# A nanobody against an Lrp/AsnC family regulator

Our starting design was a nanobody modelled against the strands and an adjoining loop of an Lrp/AsnC family transcriptional regulator from an unclassified Nitrososphaerota archaeon. Every structure here was computed, and every change in binding reflects a model's assessment of the interface, not a measurement.

The target, possibly one domain of the protein: MPYLLWCRVGVMPTAFVLVKCEQGTEERIIQDLNRSDSIREVQPTIGHYDLIAKITSPSTEHINDIIEEIQRDDKVHLAQVLLRMNQIVEAT

The starting nanobody: QVQLQESGGGLVQAGGSLRLSCVASGRTSDMDDFVWFRQAPGKERKFVAAIVDTDEIYAESVKGRFTISRDNAKNTVHLQMNSLKPEDTAVYYCHSVSSSTLRNYWGKGTQVTVSS

Predicted starting complex, target first:
Amino acid sequence: MPYLLWCRVGVMPTAFVLVKCEQGTEERIIQDLNRSDSIREVQPTIGHYDLIAKITSPSTEHINDIIEEIQRDDKVHLAQVLLRMNQIVEAT
Amino acid sequence: QVQLQESGGGLVQAGGSLRLSCVASGRTSDMDDFVWFRQAPGKERKFVAAIVDTDEIYAESVKGRFTISRDNAKNTVHLQMNSLKPEDTAVYYCHSVSSSTLRNYWGKGTQVTVSS
């Protein structure tokens, strides 16, 4: 049931994460991120950060795990959550 | 307690310009980060630009065309949109977070339509 309610609402937990990485590693990190189905979009950014990643998952815990995996890359200097939106509403 | 209101949307021909404003009202002294998102019909909401403290961040797709700025009182944020293209057609939303309460605030959105 929760899966069907979640799909019917069309909204999943989502986080936008800003990533600062070592110069010259942006393309590799984008490629690594794009291997995950939960990474809906990775865009290069201009300014203090180098990338913004849109992470969508039925589980906020899984989003947190993905953010931690991004931070584990030794070429990632900072991963900062810009915002989080929407919660899954379970129907019984 | 806090409200965000966008304005400045409209219909414009390709190559034209629009200036969006987002006015924050209420208890706004701890709102340091402002974000513009846009959502085209049938599409997911996408990041456009942000001002994070004093740092400006742009989606690459708007590089050199859009400029985010903030007034001295820090309660009004602007998005100057130049060289508009039909693919910029969307509802534009302003977003911010109170650092003291961690509450998220969204505006109602303002429609931008770019015709060829």

We numbered each chain sequentially, without an antibody numbering scheme. In the nanobody's CDR2, Ile57 lay against target Leu18, Thr45 and Tyr49, while residues 58 and 60 made backbone hydrogen bonds with target Ile46 and Pro44. Framework Phe37, Phe47 and Trp106 covered a hydrophobic patch including target Phe16, Ile52, Leu82 and Leu83, and framework Glu44 formed salt bridges with target Arg40 and Lys54. We compared each design with the incumbent, the best so far.

## 1. Phenylalanine at 57

With phenylalanine in place of Ile57, the design ranked lower. Isoleucine had nestled against target Leu18, Thr45 and Tyr49, whereas the variant had no reliable pose. A rigid aromatic ring may have fitted that site poorly.

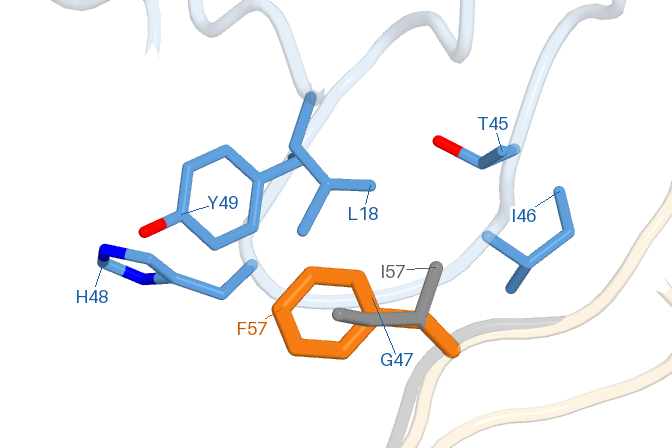
Phenylalanine (orange) in place of Ile57 (gray), overlaid on the earlier pose, with target residues including Leu18, Thr45 and Tyr49 in blue. Here and below, any dashes link polar atoms that lie close in one sampled model; the text follows the consensus of the predictions, so the two can differ.

## 2. Glutamate at 104

Glutamate in place of Asn104, in CDR3, left the ranking about level. Asparagine had only grazed target Leu83 and Arg84. Glutamate could in principle pair with that arginine, but the pose was too uncertain to tell.

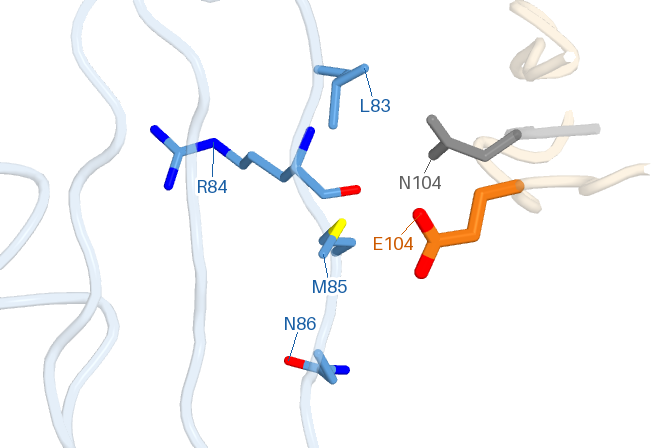
Glutamate in place of Asn104, near target Leu83 and Arg84.

## 3. Positions 55, 56 and 57

Asparagine in place of Asp55, arginine in place of Glu56 and methionine in place of Ile57 made a poorer predicted binder. Asp55 had rested on target His48, and Glu56 had brushed the same loop. The changes removed two negative charges, added a positive one and made residue 57 more flexible. No dependable pose emerged, and we could not single out a cause.

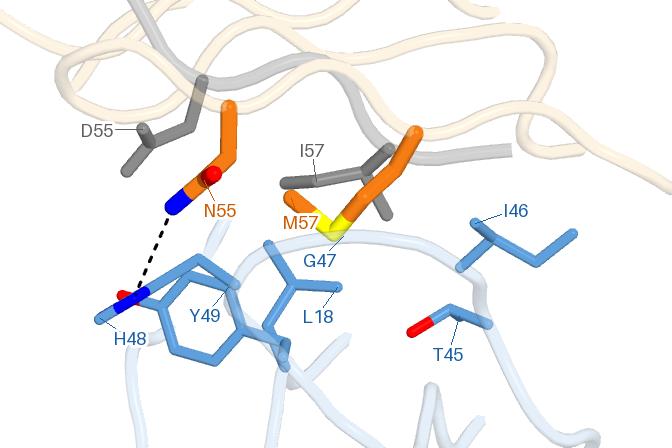
Methionine in place of Ile57 and asparagine in place of Asp55, near target Leu18, His48 and Tyr49.

## 4. Positions 35, 55 and 57

Here we had tyrosine in place of Val35, asparagine in place of Asp55 and proline in place of Ile57, and the design ranked lower. Val35, in CDR1, had touched target Leu82. Tyrosine might have crowded that spot, or proline might have distorted CDR2, but the model could not place this variant with confidence.

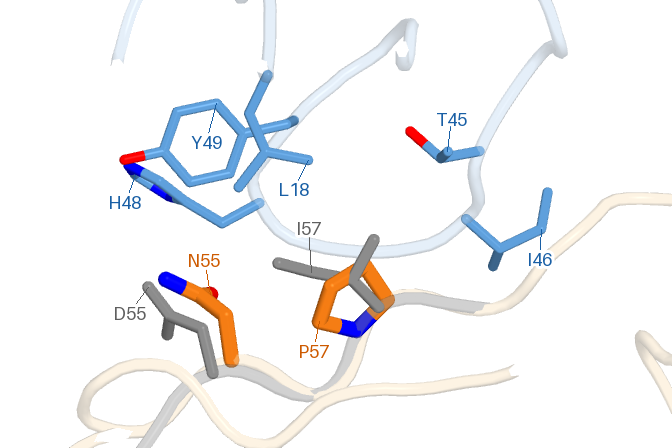
Proline in place of Ile57 and asparagine in place of Asp55, overlaid on the earlier pose beside target Leu18, His48 and Tyr49.

## 5. Serine at 104

Serine in place of Asn104 ranked alongside the incumbent. A glancing contact became a hydrogen bond to the backbone of target Arg84. Such a bond may do little more than replace one made with water.

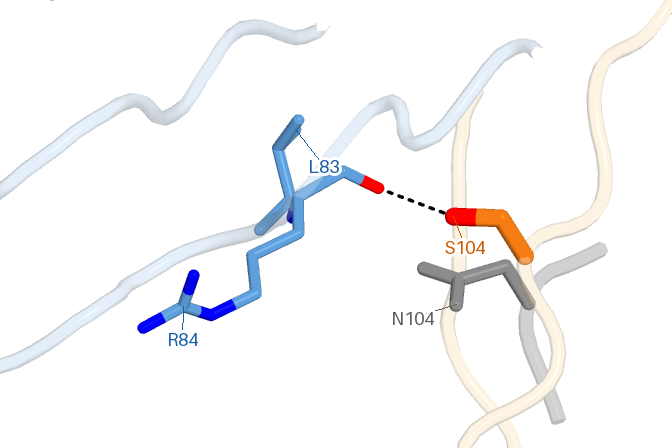
Serine in place of Asn104, beside target Leu83 and Arg84.

## 6. Positions 55, 58 and 59

Glutamate in place of Asp55, phenylalanine in place of Tyr58 and threonine in place of Ala59 gave a comparable predicted binder. Residues 55 and 58 kept their contacts, and Thr59 hydrogen-bonded to target Gln43, which alanine had scarcely reached. The nanobody's Glu60 gained contact with target Ile46, but its Glu44 lost the salt bridge to target Arg40. Gains and losses may have cancelled.

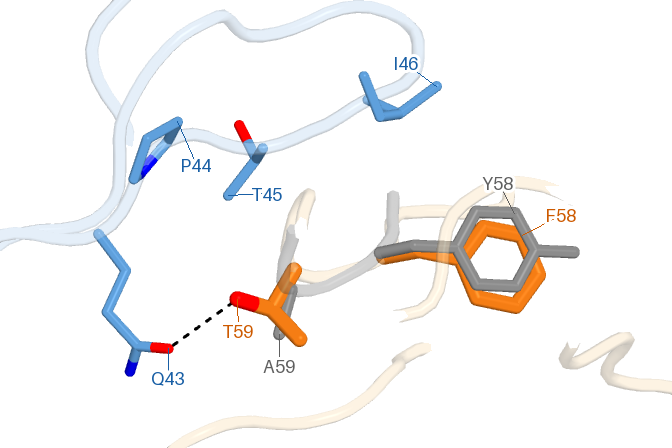
Phenylalanine in place of Tyr58 and threonine in place of Ala59, along target Gln43 to Ile46.

## 7. Positions 55, 57 and 58

With proline in place of Asp55, leucine in place of Ile57 and arginine in place of Tyr58, the ranking hardly moved. Each new residue kept its predecessor's main contacts. The nanobody also gained a backbone hydrogen bond between its Phe47 and target Gln43, and contact between its Glu60 and target Ile46. Extra contacts alone did not ensure a higher rank.

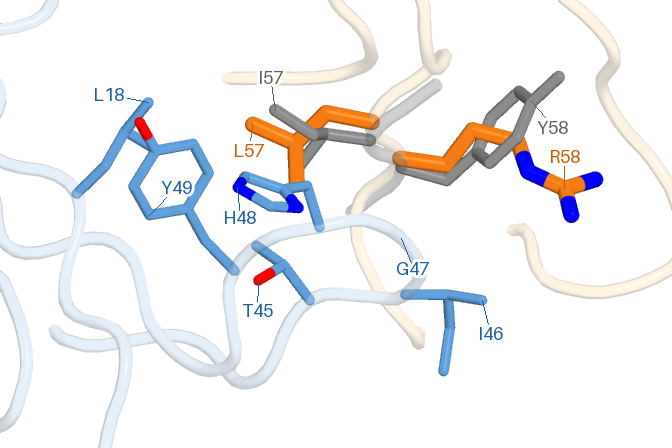
Leucine in place of Ile57 and arginine in place of Tyr58, near target Leu18, Ile46 and Tyr49.

## 8. Proline at 59

Proline in place of Ala59 ranked about the same. Alanine had only skimmed target Gln43 and Pro44, so there was perhaps little to lose, although the new pose was too doubtful to interpret.

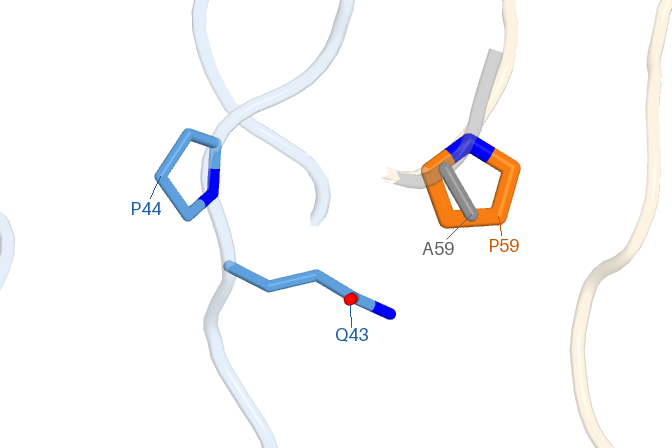
Proline in place of Ala59, near target Gln43 and Pro44.

## 9. Positions 52, 55 and 57

Serine in place of Val52, asparagine in place of Asp55 and tyrosine in place of Ile57 produced a poorer predicted binder. Val52 had lain at the fringe of target Leu18, Gln80 and Leu82, and the variant had no trustworthy pose. Another aromatic ring at 57 was a plausible cause, but so was Asn55, now shared by three lower-ranked designs.

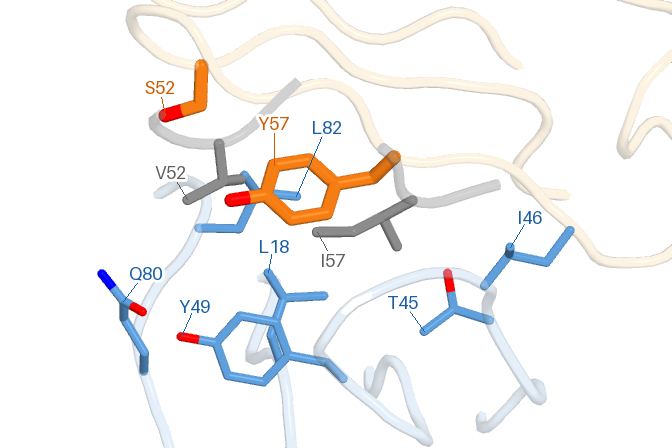
Tyrosine in place of Ile57 and serine in place of Val52, near target Leu18, Tyr49 and Leu82.

## 10. Aspartate at 104

Aspartate in place of Asn104 made no appreciable difference to the rank. It just reached target Arg84 and formed no salt bridge. Three polar substitutions here had tied, suggesting a tolerant position, and the starting design remained the incumbent.

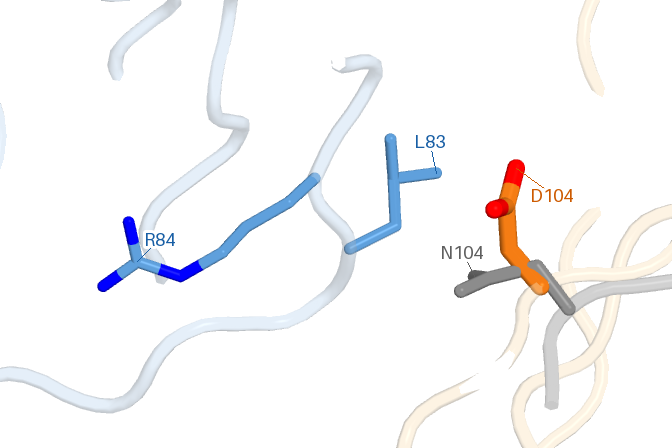
Aspartate in place of Asn104, beside target Leu83 and Arg84.

## 11. Threonine at 58

Threonine in place of Tyr58 ranked far higher and became the incumbent. The backbone hydrogen bond with target Ile46 persisted, while the nanobody's Phe47 gained a backbone hydrogen bond with target Gln43 and its Glu60 met target Ile46. Design 7 had gained both without advancing, so they were not a full explanation. Small and beta-branched, threonine favors an extended backbone, and may have suited the strand pairing better than tyrosine, phenylalanine or arginine.

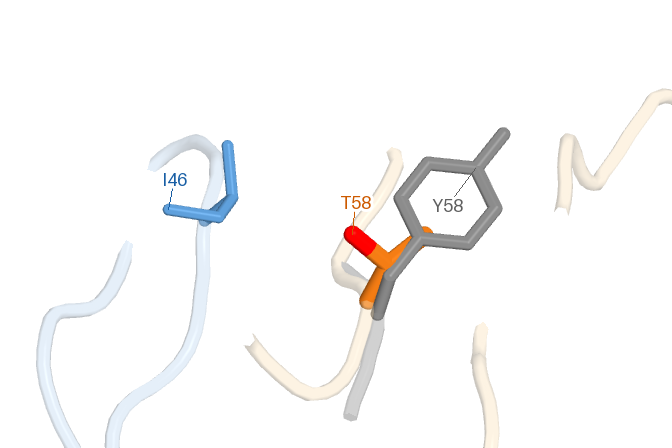
Threonine in place of Tyr58, beside target Ile46.

## 12. Leucine at 57

On that new background, leucine in place of Ile57 ranked lower. It still touched target Leu18, Thr45 and Tyr49, but the hydrogen bond between the nanobody's Phe47 and target Gln43 disappeared. Shifting the side chain's branch point may have altered the fit. In design 7, the accompanying changes could have masked such a cost.

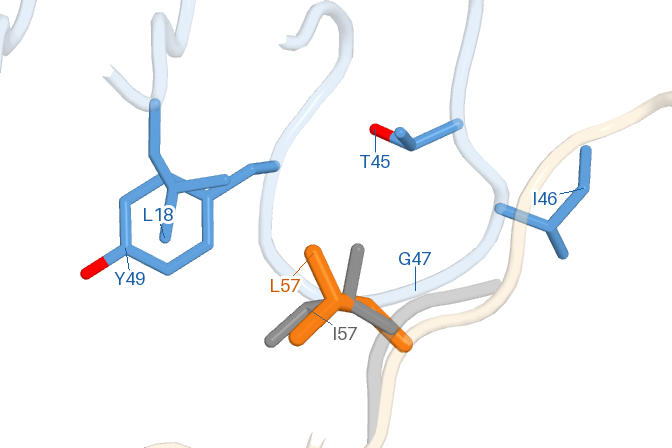
Leucine in place of Ile57, against target Leu18, Thr45 and Tyr49.

## 13. Isoleucine at 59

Isoleucine in place of Ala59 gave a far better predicted binder, and joined Thr58 in the incumbent. Where alanine had grazed target Gln43, Pro44 and Thr45, isoleucine pressed against Gln43. A larger, nonpolar, strand-favoring residue apparently outweighed the loss of a salt bridge between the nanobody's Lys46 and target Glu41.

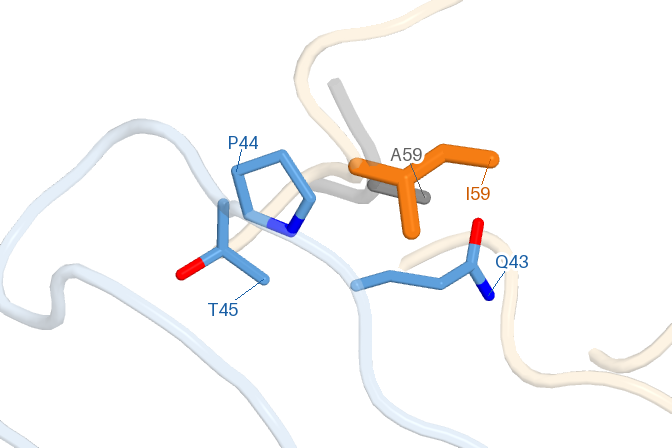
Isoleucine in place of Ala59, beside target Gln43, Pro44 and Thr45.

## 14. Glutamine at 59

With glutamine in place of Ile59, the design ranked far lower. Glutamine still lay against target Gln43, but the nanobody's Phe47 lost its hydrogen bond to that residue. A flexible polar side chain may have supported this stretch less well, even with a polar neighbor on the target.

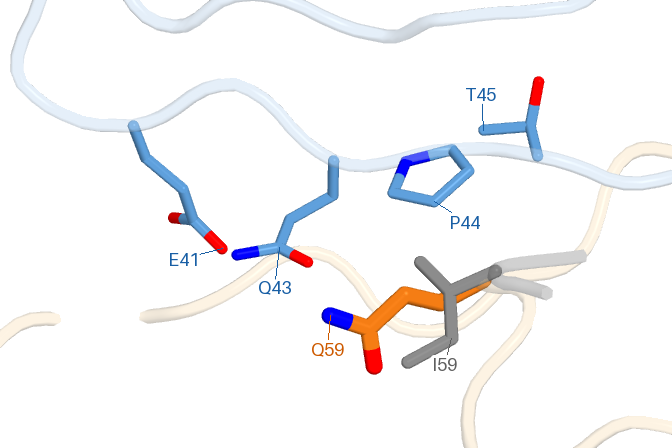
Glutamine in place of Ile59, near target Glu41 and Gln43.

## 15. Positions 54, 56 and 102

Serine in place of Thr54, proline in place of Glu56 and glycine in place of Leu102 ranked higher, and all three entered the incumbent. Residues 54 and 102 had no consistent target contact before or after. Pro56 brushed target Ile46 and Gly47, much as glutamate had, though no longer His48. The contacts did not explain the gain. Proline might have stiffened CDR2, but no design isolated it.

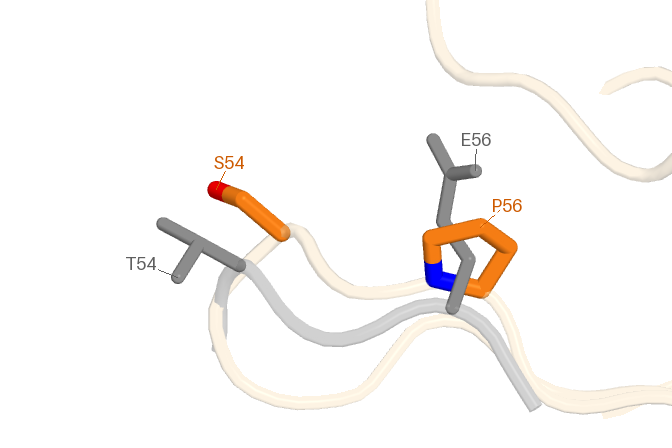
Proline in place of Glu56 and serine in place of Thr54, with no target residue near enough to draw.

## 16. Tyrosine at 58

Tyrosine in place of Thr58, restoring the original residue, made a far poorer predicted binder. The backbone bond with target Ile46 survived, and the nanobody's Val35 regained contact with target Leu82, but its Phe47 lost backbone hydrogen bonds with target Glu41 and Gln43. This suggested that residue 58 influenced how the neighboring framework sat.

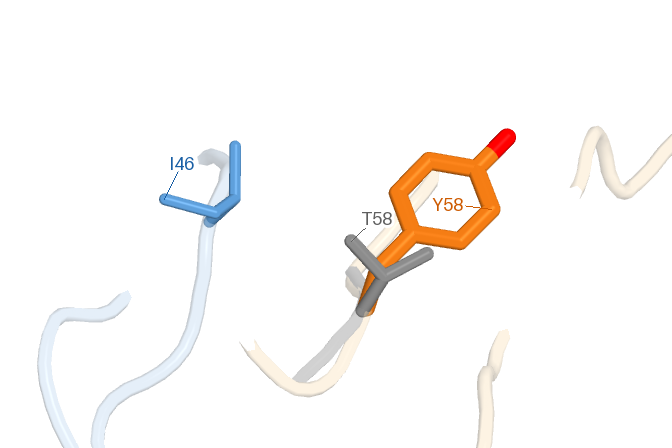
Tyrosine in place of Thr58, beside target Ile46.

## What the predictions favored

Design 15 was the best overall, ranking far above the start with a confidently predicted interface. It carried Ser54, Pro56, Thr58, Ile59 and Gly102.

Its sequence: QVQLQESGGGLVQAGGSLRLSCVASGRTSDMDDFVWFRQAPGKERKFVAAIVDSDPITIESVKGRFTISRDNAKNTVHLQMNSLKPEDTAVYYCHSVSSSTGRNYWGKGTQVTVSS

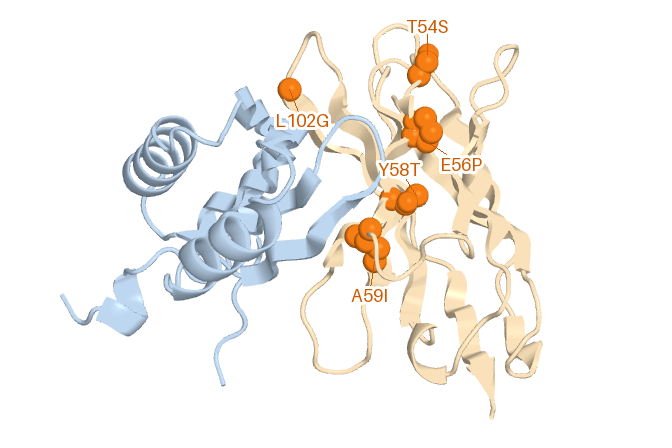
The final complex, with the target pale blue, the nanobody pale orange and side chains that differ from the start as orange spheres.

The predictions favored a nanobody whose backbone paired with the target stretch from Glu41 to Ile46, through its residues 47, 58 and 60. Three beta-branched side chains suited this site: isoleucine at 57 against target Leu18, Thr45 and Tyr49, a small threonine at 58, and a nonpolar isoleucine at 59 against target Gln43.

Around them, the nanobody kept aromatic Phe37, Phe47 and Trp106 on the hydrophobic patch, acidic Glu44 beside target Arg40 and Lys54, and Asp55 hydrogen-bonded to target His48. The framework residues were never varied, so their importance was inferred from the models. Position 104 accepted several polar residues without benefit.

The predictions argued against phenylalanine or even leucine at 57, tyrosine at 58 and glutamine at 59. Asparagine at 55 remained suspect, though it appeared only alongside changes at 57.